The target is an HPr family phosphocarrier protein from Marinococcus: MREVIVNIDSKQTISELSNLLQPFKAEVYLRKASEGNVQEINLKSFLGLVSTRLENGERVYLLAEGEDKEKALDAVEEYLS

The starting binder is an antibody Fv: VH: EVQLVQSGAEVKKPGASVKVSCKASGYYFIFFSMYWVRQAPGQGLEWIGEIKPADGETNFNEKFKSRATLTVDTSTSTAYLELSSLRSEDTAVYYCARGRHMKYWGQGTLVTVSS VL: DIQMTQSPSSLSASVGDRVTITCKASQNVEYLVAWFQQKPGKAPKGLIRSASLLNSGVPSRFSGSGSGTDFTLTISSLQPEDFATYYCQQSYSIPWTFGQGTKVEIK

Modelled complex:
Amino acid sequence: MREVIVNIDSKQTISELSNLLQPFKAEVYLRKASEGNVQEINLKSFLGLVSTRLENGERVYLLAEGEDKEKALDAVEEYLS
Amino acid sequence: EVQLVQSGAEVKKPGASVKVSCKASGYYFIFFSMYWVRQAPGQGLEWIGEIKPADGETNFNEKFKSRATLTVDTSTSTAYLELSSLRSEDTAVYYCARGRHMKYWGQGTLVTVSS
Amino acid sequence: DIQMTQSPSSLSASVGDRVTITCKASQNVEYLVAWFQQKPGKAPKGLIRSASLLNSGVPSRFSGSGSGTDFTLTISSLQPEDFATYYCQQSYSIPWTFGQGTKVEIK
Repeated sequence: MREVIVNIDSKQTISELSNLLQPFKAEVYLRKASEGNVQEINLKSFLGLVSTRLENGERVYLLAEGEDKEKALDAVEEYLS
Repeated sequence: EVQLVQSGAEVKKPGASVKVSCKASGYYFIFFSMYWVRQAPGQGLEWIGEIKPADGETNFNEKFKSRATLTVDTSTSTAYLELSSLRSEDTAVYYCARGRHMKYWGQGTLVTVSS
Repeated sequence: DIQMTQSPSSLSASVGDRVTITCKASQNVEYLVAWFQQKPGKAPKGLIRSASLLNSGVPSRFSGSGSGTDFTLTISSLQPEDFATYYCQQSYSIPWTFGQGTKVEIK
């Protein structure tokens, strides 16, 4: 599990994460608090991403499974922070 | 394993240019910004600028903007810093560092500018 | 440019001591602060990202805190390998700037 504090600029969109993750075999998930609950999003799922809102300063948690999970987590961390 | 291997030490005269290379391995080069930082002997760290390998976008410390050029060659996963119109105060170790948090650094390249 | 001012400039401490280094930004940088360790003759190494998040492979005795203008790096129990110079750095606005450094010496 990898912790990230969100810091993205106005040119970035969360939905681009599905494209960023295309070369990776790992499945990558994001967990965040949402309206008093825990939300988990599959970052390879475009539909999941378009319904997700992230705000700068928000603390989120990244999880991954697969042989290249550390490289995929590095790329997502770079994108979101 | 992430590695950043820089070119060797350089000795230059005032007014010359220097080009330092930083060869990256162990990760997908285009996903991470490359940063350049220098350290004069016995001094602290000074941020020069960044380059985004995906599109070549650069951001500079204005102090260096007129003399510094940052480039990448994505086919060799190599970043370059070129600094022109060298002065004695440009004598420093020049570092490349990967990513917005600069977790991984090259070994440094000593550039000495003397008459 | 945003000035980052570290305190102290140097300190001497014994193995096992709790060491605290502070960094003050000349304006609000939110949480966008990193901490680096540099040993003589070596490149810096990233310890802390986003003010408080420990980089992977960094010993858990290192911790960071703060937001806005006041930031702290803490070493809970100083080890012999922690003899180094420590730098804070803001990434809130260009140019990114470093503190002047804090040299930690073993007593």

The site spans a helical face and a neighboring strand. VH lays aromatic side chains against target Pro23, Phe24 and Ala75 and makes polar contacts with Asp74, Glu78 and Ser81. VL covers the target from Glu3 to Asn7 and reaches Glu77.

Binder residues carry the prefix VH or VL and are numbered sequentially along each chain; unprefixed residues belong to the target. All structures and binding outcomes are computational predictions, presumably reasonable but not measured. Each design is built on and compared with the reference, the best design so far.

## Design 1: VH Ser33 and VL Arg49

Calculations indicate that VH Ser33Asn/VL Arg49Glu disfavors complex formation. In the reference, VH Ser33 makes a backbone hydrogen bond to Glu78, while the framework residue VL Arg49 forms a salt bridge with Glu77 and hydrogen-bonds to the Glu3 backbone. The variant cannot be placed reliably. A carboxylate near these acidic residues is a plausible cause, although the mutations are not separated.

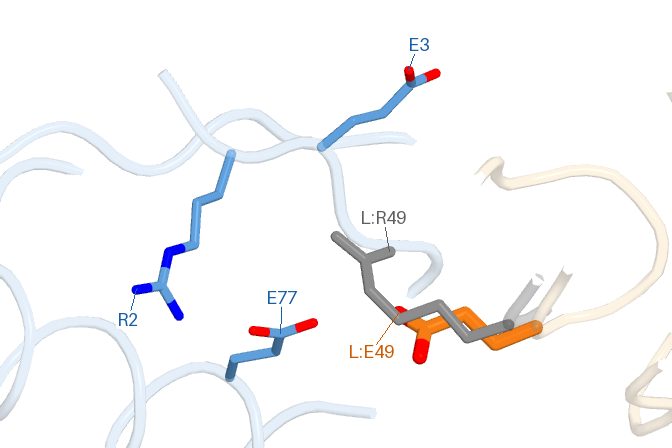
VL Arg49Glu near Arg2, Glu3 and Glu77, with the old side chain gray, the new one orange and the target blue. Only one of the repeated predictions is pictured each time, with dashes for its possible hydrogen bonds; the text goes by what most predictions agree on, which may be fewer bonds.

## Design 2: VH Gly99 and VL Leu32

VH Gly99Ser/VL Leu32Arg appears to impair predicted binding severely. VH Gly99, in CDR-H3, only grazes Glu78, and VL Leu32, in CDR-L1, rests against Asn7. Both replacements need more room, and one adds a charge, but with no dependable model of the complex the cause remains open.

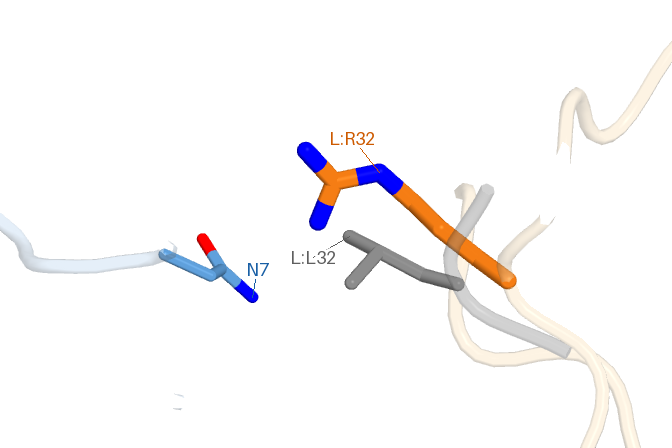
VL Leu32Arg beside Asn7.

## Design 3: VH Arg100 and VL Tyr31

VH Arg100Lys/VL Tyr31Phe makes the Fv a better predicted binder. VH Lys100 keeps the arginine's contacts with Glu78 and Ser81 and adds a hydrogen bond to the Glu78 backbone. VL Phe31 gives up the tyrosine's bond to the Val6 backbone but still lies against Ile5 and Gly57. VH His101 also gains a hydrogen bond to Glu77. The slimmer cation may fit better, though neither mutation can be credited alone. This design becomes the reference.

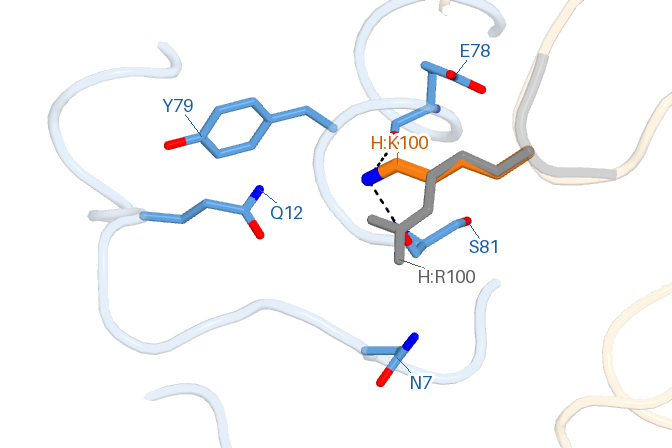
VH Arg100Lys among Asn7, Gln12, Glu78, Tyr79 and Ser81.

## Design 4: VH Gly99 and VL Phe31

For VH Gly99Arg/VL Phe31Tyr, the computed effect is strongly unfavorable. The variant's position on the target is uncertain. Since VL Tyr31 sits against Ile5 and Gly57 in the starting complex, suspicion falls mainly on the large arginine replacing glycine beside Glu78, despite its complementary charge.

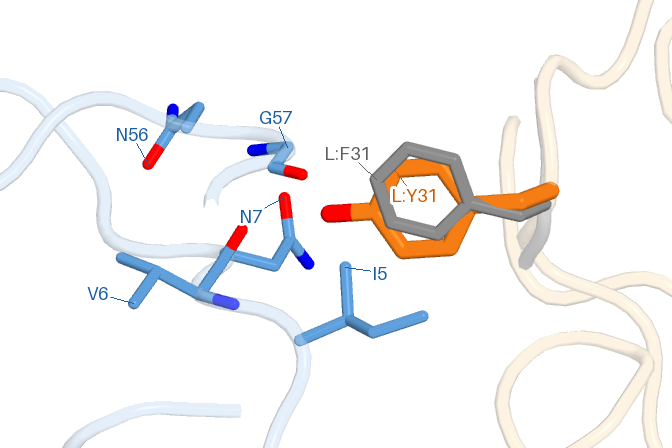
VL Phe31Tyr, laid onto the earlier design's pose, with Ile5, Val6, Asn7, Asn56 and Gly57.

## Design 5: VH Phe32 and VH Arg98

Calculations indicate that VH Phe32Met/Arg98Glu is roughly neutral toward complex formation. In CDR-H1, methionine keeps the phenylalanine's contacts with Asp74 and Glu78 but loses Ala75. VH Glu98 abandons the salt bridge to Asp74, and VH Phe31 leaves Pro23. These losses do not explain the unchanged outcome, which suggests that the salt bridge is dispensable in this setting. The reference stands.

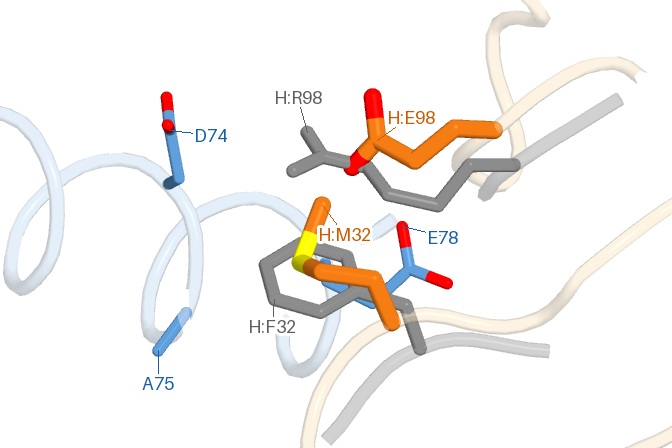
VH Phe32Met/Arg98Glu with Asp74, Ala75 and Glu78.

## Design 6: VH Asp55

VH Asp55Asn appears to have little effect on predicted binding. Neither residue at this CDR-H2 position makes lasting contact with the target, so the lost charge presumably goes unnoticed. The mutation is not kept.

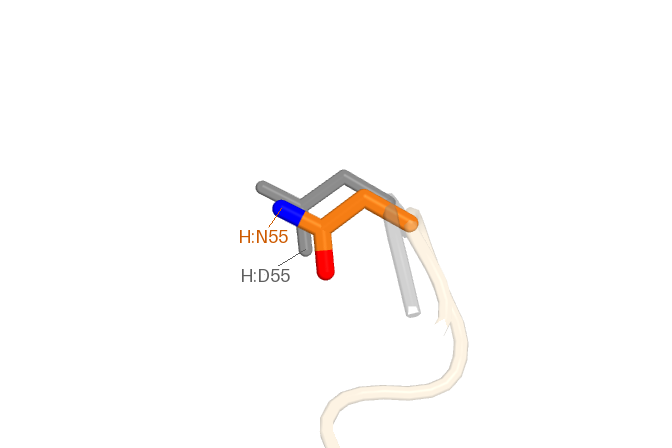
VH Asp55Asn, with no target residue close enough to be drawn.

## Design 7: VH Phe31

Relative to the reference, VH Phe31Tyr improves the expected binding. The CDR-H1 ring stays against Pro23 and Phe24, and the residue now also touches Leu20 and hydrogen-bonds to its backbone. The added hydroxyl probably supplies a polar anchor without sacrificing the nonpolar fit. Elsewhere, VH Lys103 comes close to the like-charged Arg2. The tyrosine is carried forward.

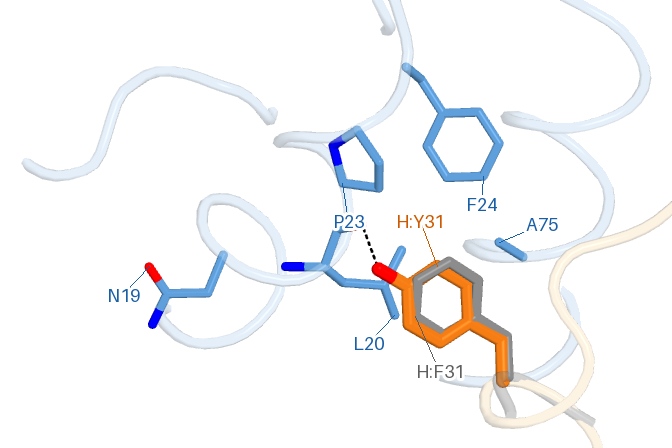
VH Phe31Tyr with Asn19, Leu20, Pro23, Phe24 and Ala75.

## Design 8: VH His101

The modelled effect of VH His101Lys is unfavorable for binding. The CDR-H3 histidine lies against Glu77 and Ser81. Lysine forms a salt bridge with Glu77, but loses Ser81 and brings its charge near Arg2, even as VH Lys103 ceases to be close to that arginine. Repulsion and lost contact seem to outweigh the new ion pair.

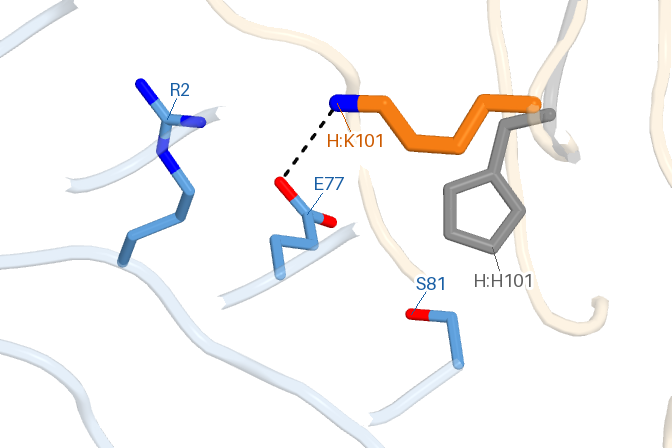
VH His101Lys with Arg2, Glu77 and Ser81.

## Design 9: VH Tyr28 and VH Phe32

Calculations indicate that VH Tyr28Glu/Phe32Leu strongly disfavors complex formation. VH Glu28 still touches Pro23 but loses the tyrosine's hydrogen bond to its backbone and the contact with Phe24. VH Leu32 keeps Glu78 and trades Asp74 and Ala75 for Tyr79. VH Tyr31 leaves Pro23 and Phe24, loses its bond to Leu20 and meets Asn19. New salt bridges from VH Lys52 to Asp9 and VH Glu57 to Lys11 apparently cannot compensate for the disrupted aromatic cluster.

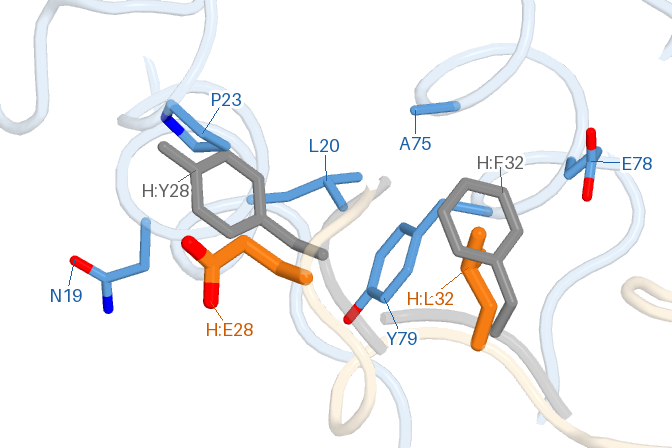
VH Tyr28Glu/Phe32Leu, with the old binder laid onto the new pose, near Asn19, Leu20, Pro23, Ala75, Glu78 and Tyr79.

## Design 10: VH Tyr31 and VH Lys100

VH Tyr31Asn/Lys100Phe appears to weaken predicted binding greatly, and no trustworthy complex emerges. Asparagine lacks the ring that covers Leu20, Pro23 and Phe24, while phenylalanine has no side-chain amino group to offer the backbone at Glu78 and Ser81. Either loss could account for the result.

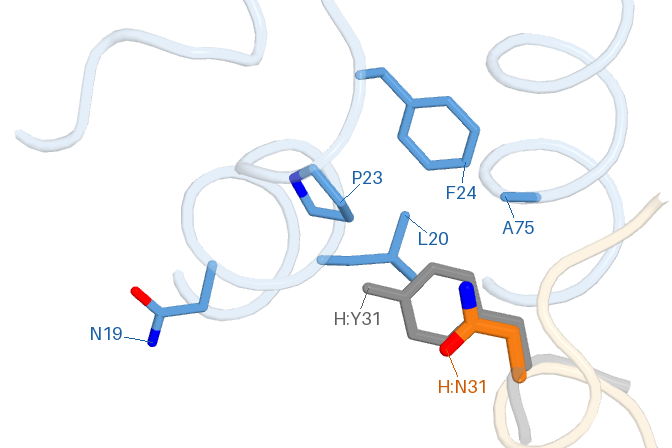
VH Tyr31Asn, laid onto the earlier design's pose, with Asn19, Leu20, Pro23, Phe24 and Ala75.

## Design 11: VH Ile30 and VH Lys103

VH Ile30Thr/Lys103Ser makes the Fv a better binder in the model. VH position 30 has no persistent target contact before or after, and serine at VH 103 removes the positive charge near Arg2. VH Gly26 gains a backbone hydrogen bond to Lys71, while VH Tyr31 loses touch with Pro23. Relief of repulsion is a reasonable explanation, but the threonine may contribute indirectly. Both mutations enter the reference.

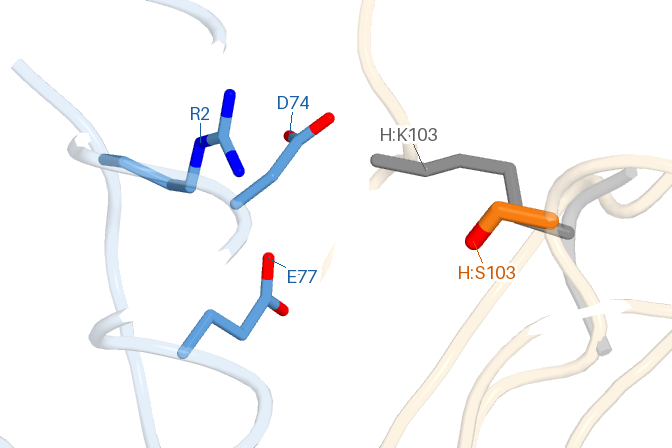
VH Lys103Ser near Arg2, Asp74 and Glu77.

## Design 12: VH Tyr104 and VL Leu53

For VH Tyr104Trp/VL Leu53Thr, the predicted effect is highly unfavorable, and the binding mode is unresolved. VH Tyr104 only brushes Asp74, whereas VL Leu53, in CDR-L2, lies along Glu3, Val4 and Ile5. A shorter, more polar threonine may cover this strand poorly, or the larger tryptophan may crowd its surroundings.

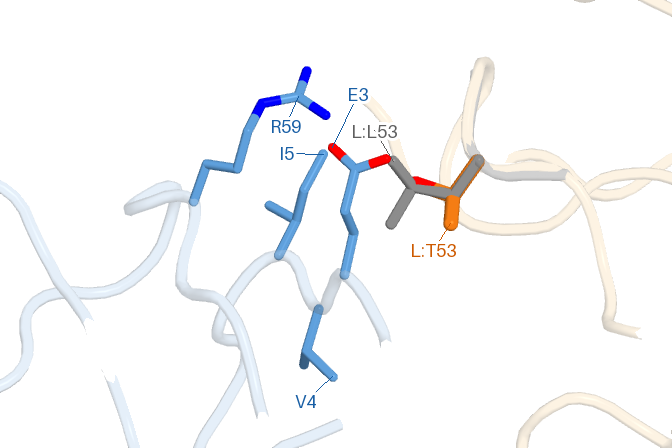
VL Leu53Thr, laid onto the earlier design's pose, with Glu3, Val4, Ile5 and Arg59.

## Design 13: VH Phe32 and VL Phe31

Calculations indicate that VH Phe32Thr/VL Phe31Leu greatly hinders complex formation. VH Thr32 leaves Asp74 and Ala75 and scarcely reaches Glu78, while VL Leu31 loses Ile5, Asn7 and Gly57. The Fv shifts, breaking backbone hydrogen bonds with Leu20, Lys71 and Glu78. VH Tyr31 and VH Arg98 now engage Glu78, and VH Lys100 bonds to the Asn7 backbone, but these polar contacts seem a poor substitute for the rings.

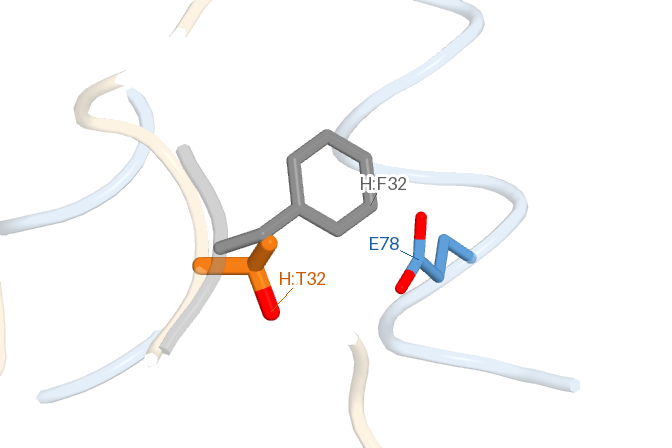
VH Phe32Thr beside Glu78, with the old binder laid onto the new pose.

## Design 14: VH Gly99

VH Gly99Glu appears to impair modelled binding sharply. The new carboxylate approaches Glu78, and the hydrogen bonds from VH Gly26 to Lys71 and VH His101 to Ser81 disappear. Repulsion probably contributes, but designs with serine or arginine here also fare badly, albeit with second mutations. Limited room or a need for glycine's backbone flexibility would fit all these cases.

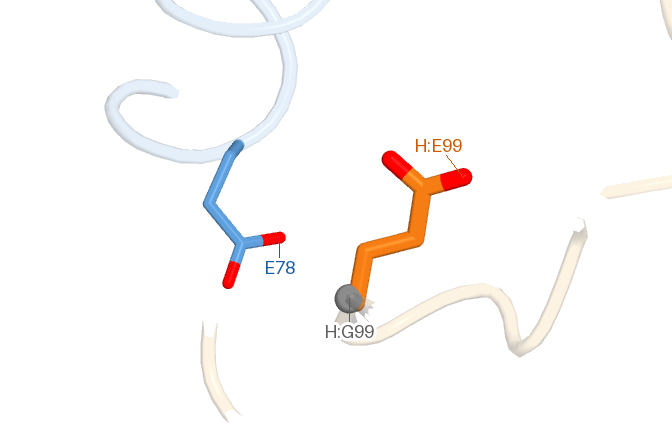
VH Gly99Glu beside Glu78.

## Design 15: VH Phe32 and VL Leu32

VH Phe32Trp/VL Leu32Asn makes the Fv a much poorer predicted binder. Tryptophan retains Asp74, Ala75 and Glu78, and asparagine replaces leucine's packing against Asn7 with a hydrogen bond. However, VH Gly26 and VH Ser33 lose their backbone bonds to Lys71 and Glu78, and VH Tyr31 leaves Ala75. The larger ring may displace CDR-H1, though the asparagine could share responsibility.

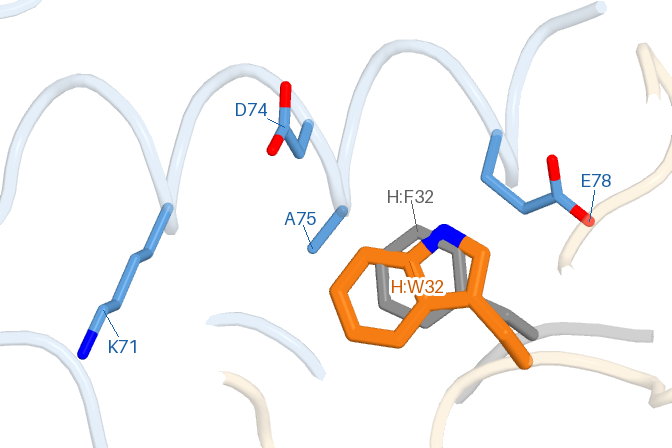
VH Phe32Trp with Lys71, Asp74, Ala75 and Glu78.

## The resulting Fv

The best overall is design 11, which carries VH Ile30Thr/Phe31Tyr/Arg100Lys/Lys103Ser and VL Tyr31Phe. Its interface is modelled with confidence, and it is predicted to bind far better than the starting Fv.

Its sequence is: VH: EVQLVQSGAEVKKPGASVKVSCKASGYYFTYFSMYWVRQAPGQGLEWIGEIKPADGETNFNEKFKSRATLTVDTSTSTAYLELSSLRSEDTAVYYCARGKHMSYWGQGTLVTVSS VL: DIQMTQSPSSLSASVGDRVTITCKASQNVEFLVAWFQQKPGKAPKGLIRSASLLNSGVPSRFSGSGSGTDFTLTISSLQPEDFATYYCQQSYSIPWTFGQGTKVEIK

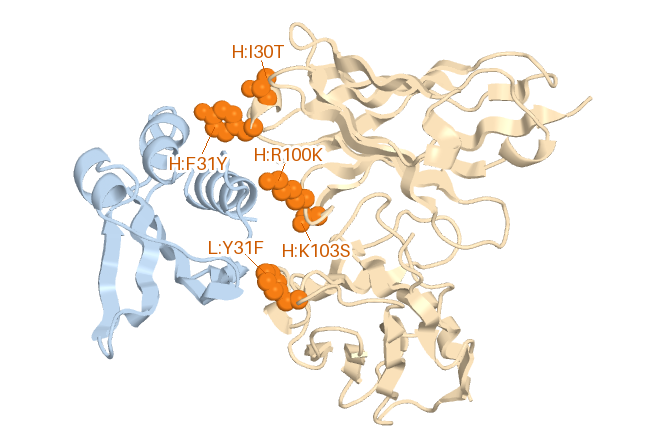
The whole final complex, with the target pale blue, the binder pale orange and the side chains that differ from the start as orange spheres.

## What the target wants

The predictions favor an aromatic CDR-H1: VH Tyr28 against Pro23 and Phe24, VH Tyr31 bonded to the Leu20 backbone, and VH Phe32 over Asp74, Ala75 and Glu78. In paired mutations, methionine is tolerated at VH 32, whereas leucine, threonine and tryptophan accompany large losses.

In CDR-H3, they favor glycine at VH 99, lysine at 100 toward Glu78 and Ser81, histidine at 101 toward Glu77 and Ser81, and a small neutral residue at 103. On the strand side, they favor nonpolar VL Phe31, Leu32 and Leu53, with VL Arg49 pairing with Glu77, although none of these is tested alone.

The changes to avoid, by these predictions, are a side chain at VH 99, positive charge near Arg2, acidic groups beside Glu77 or Glu78, and the exchange of well-seated rings for new polar contacts.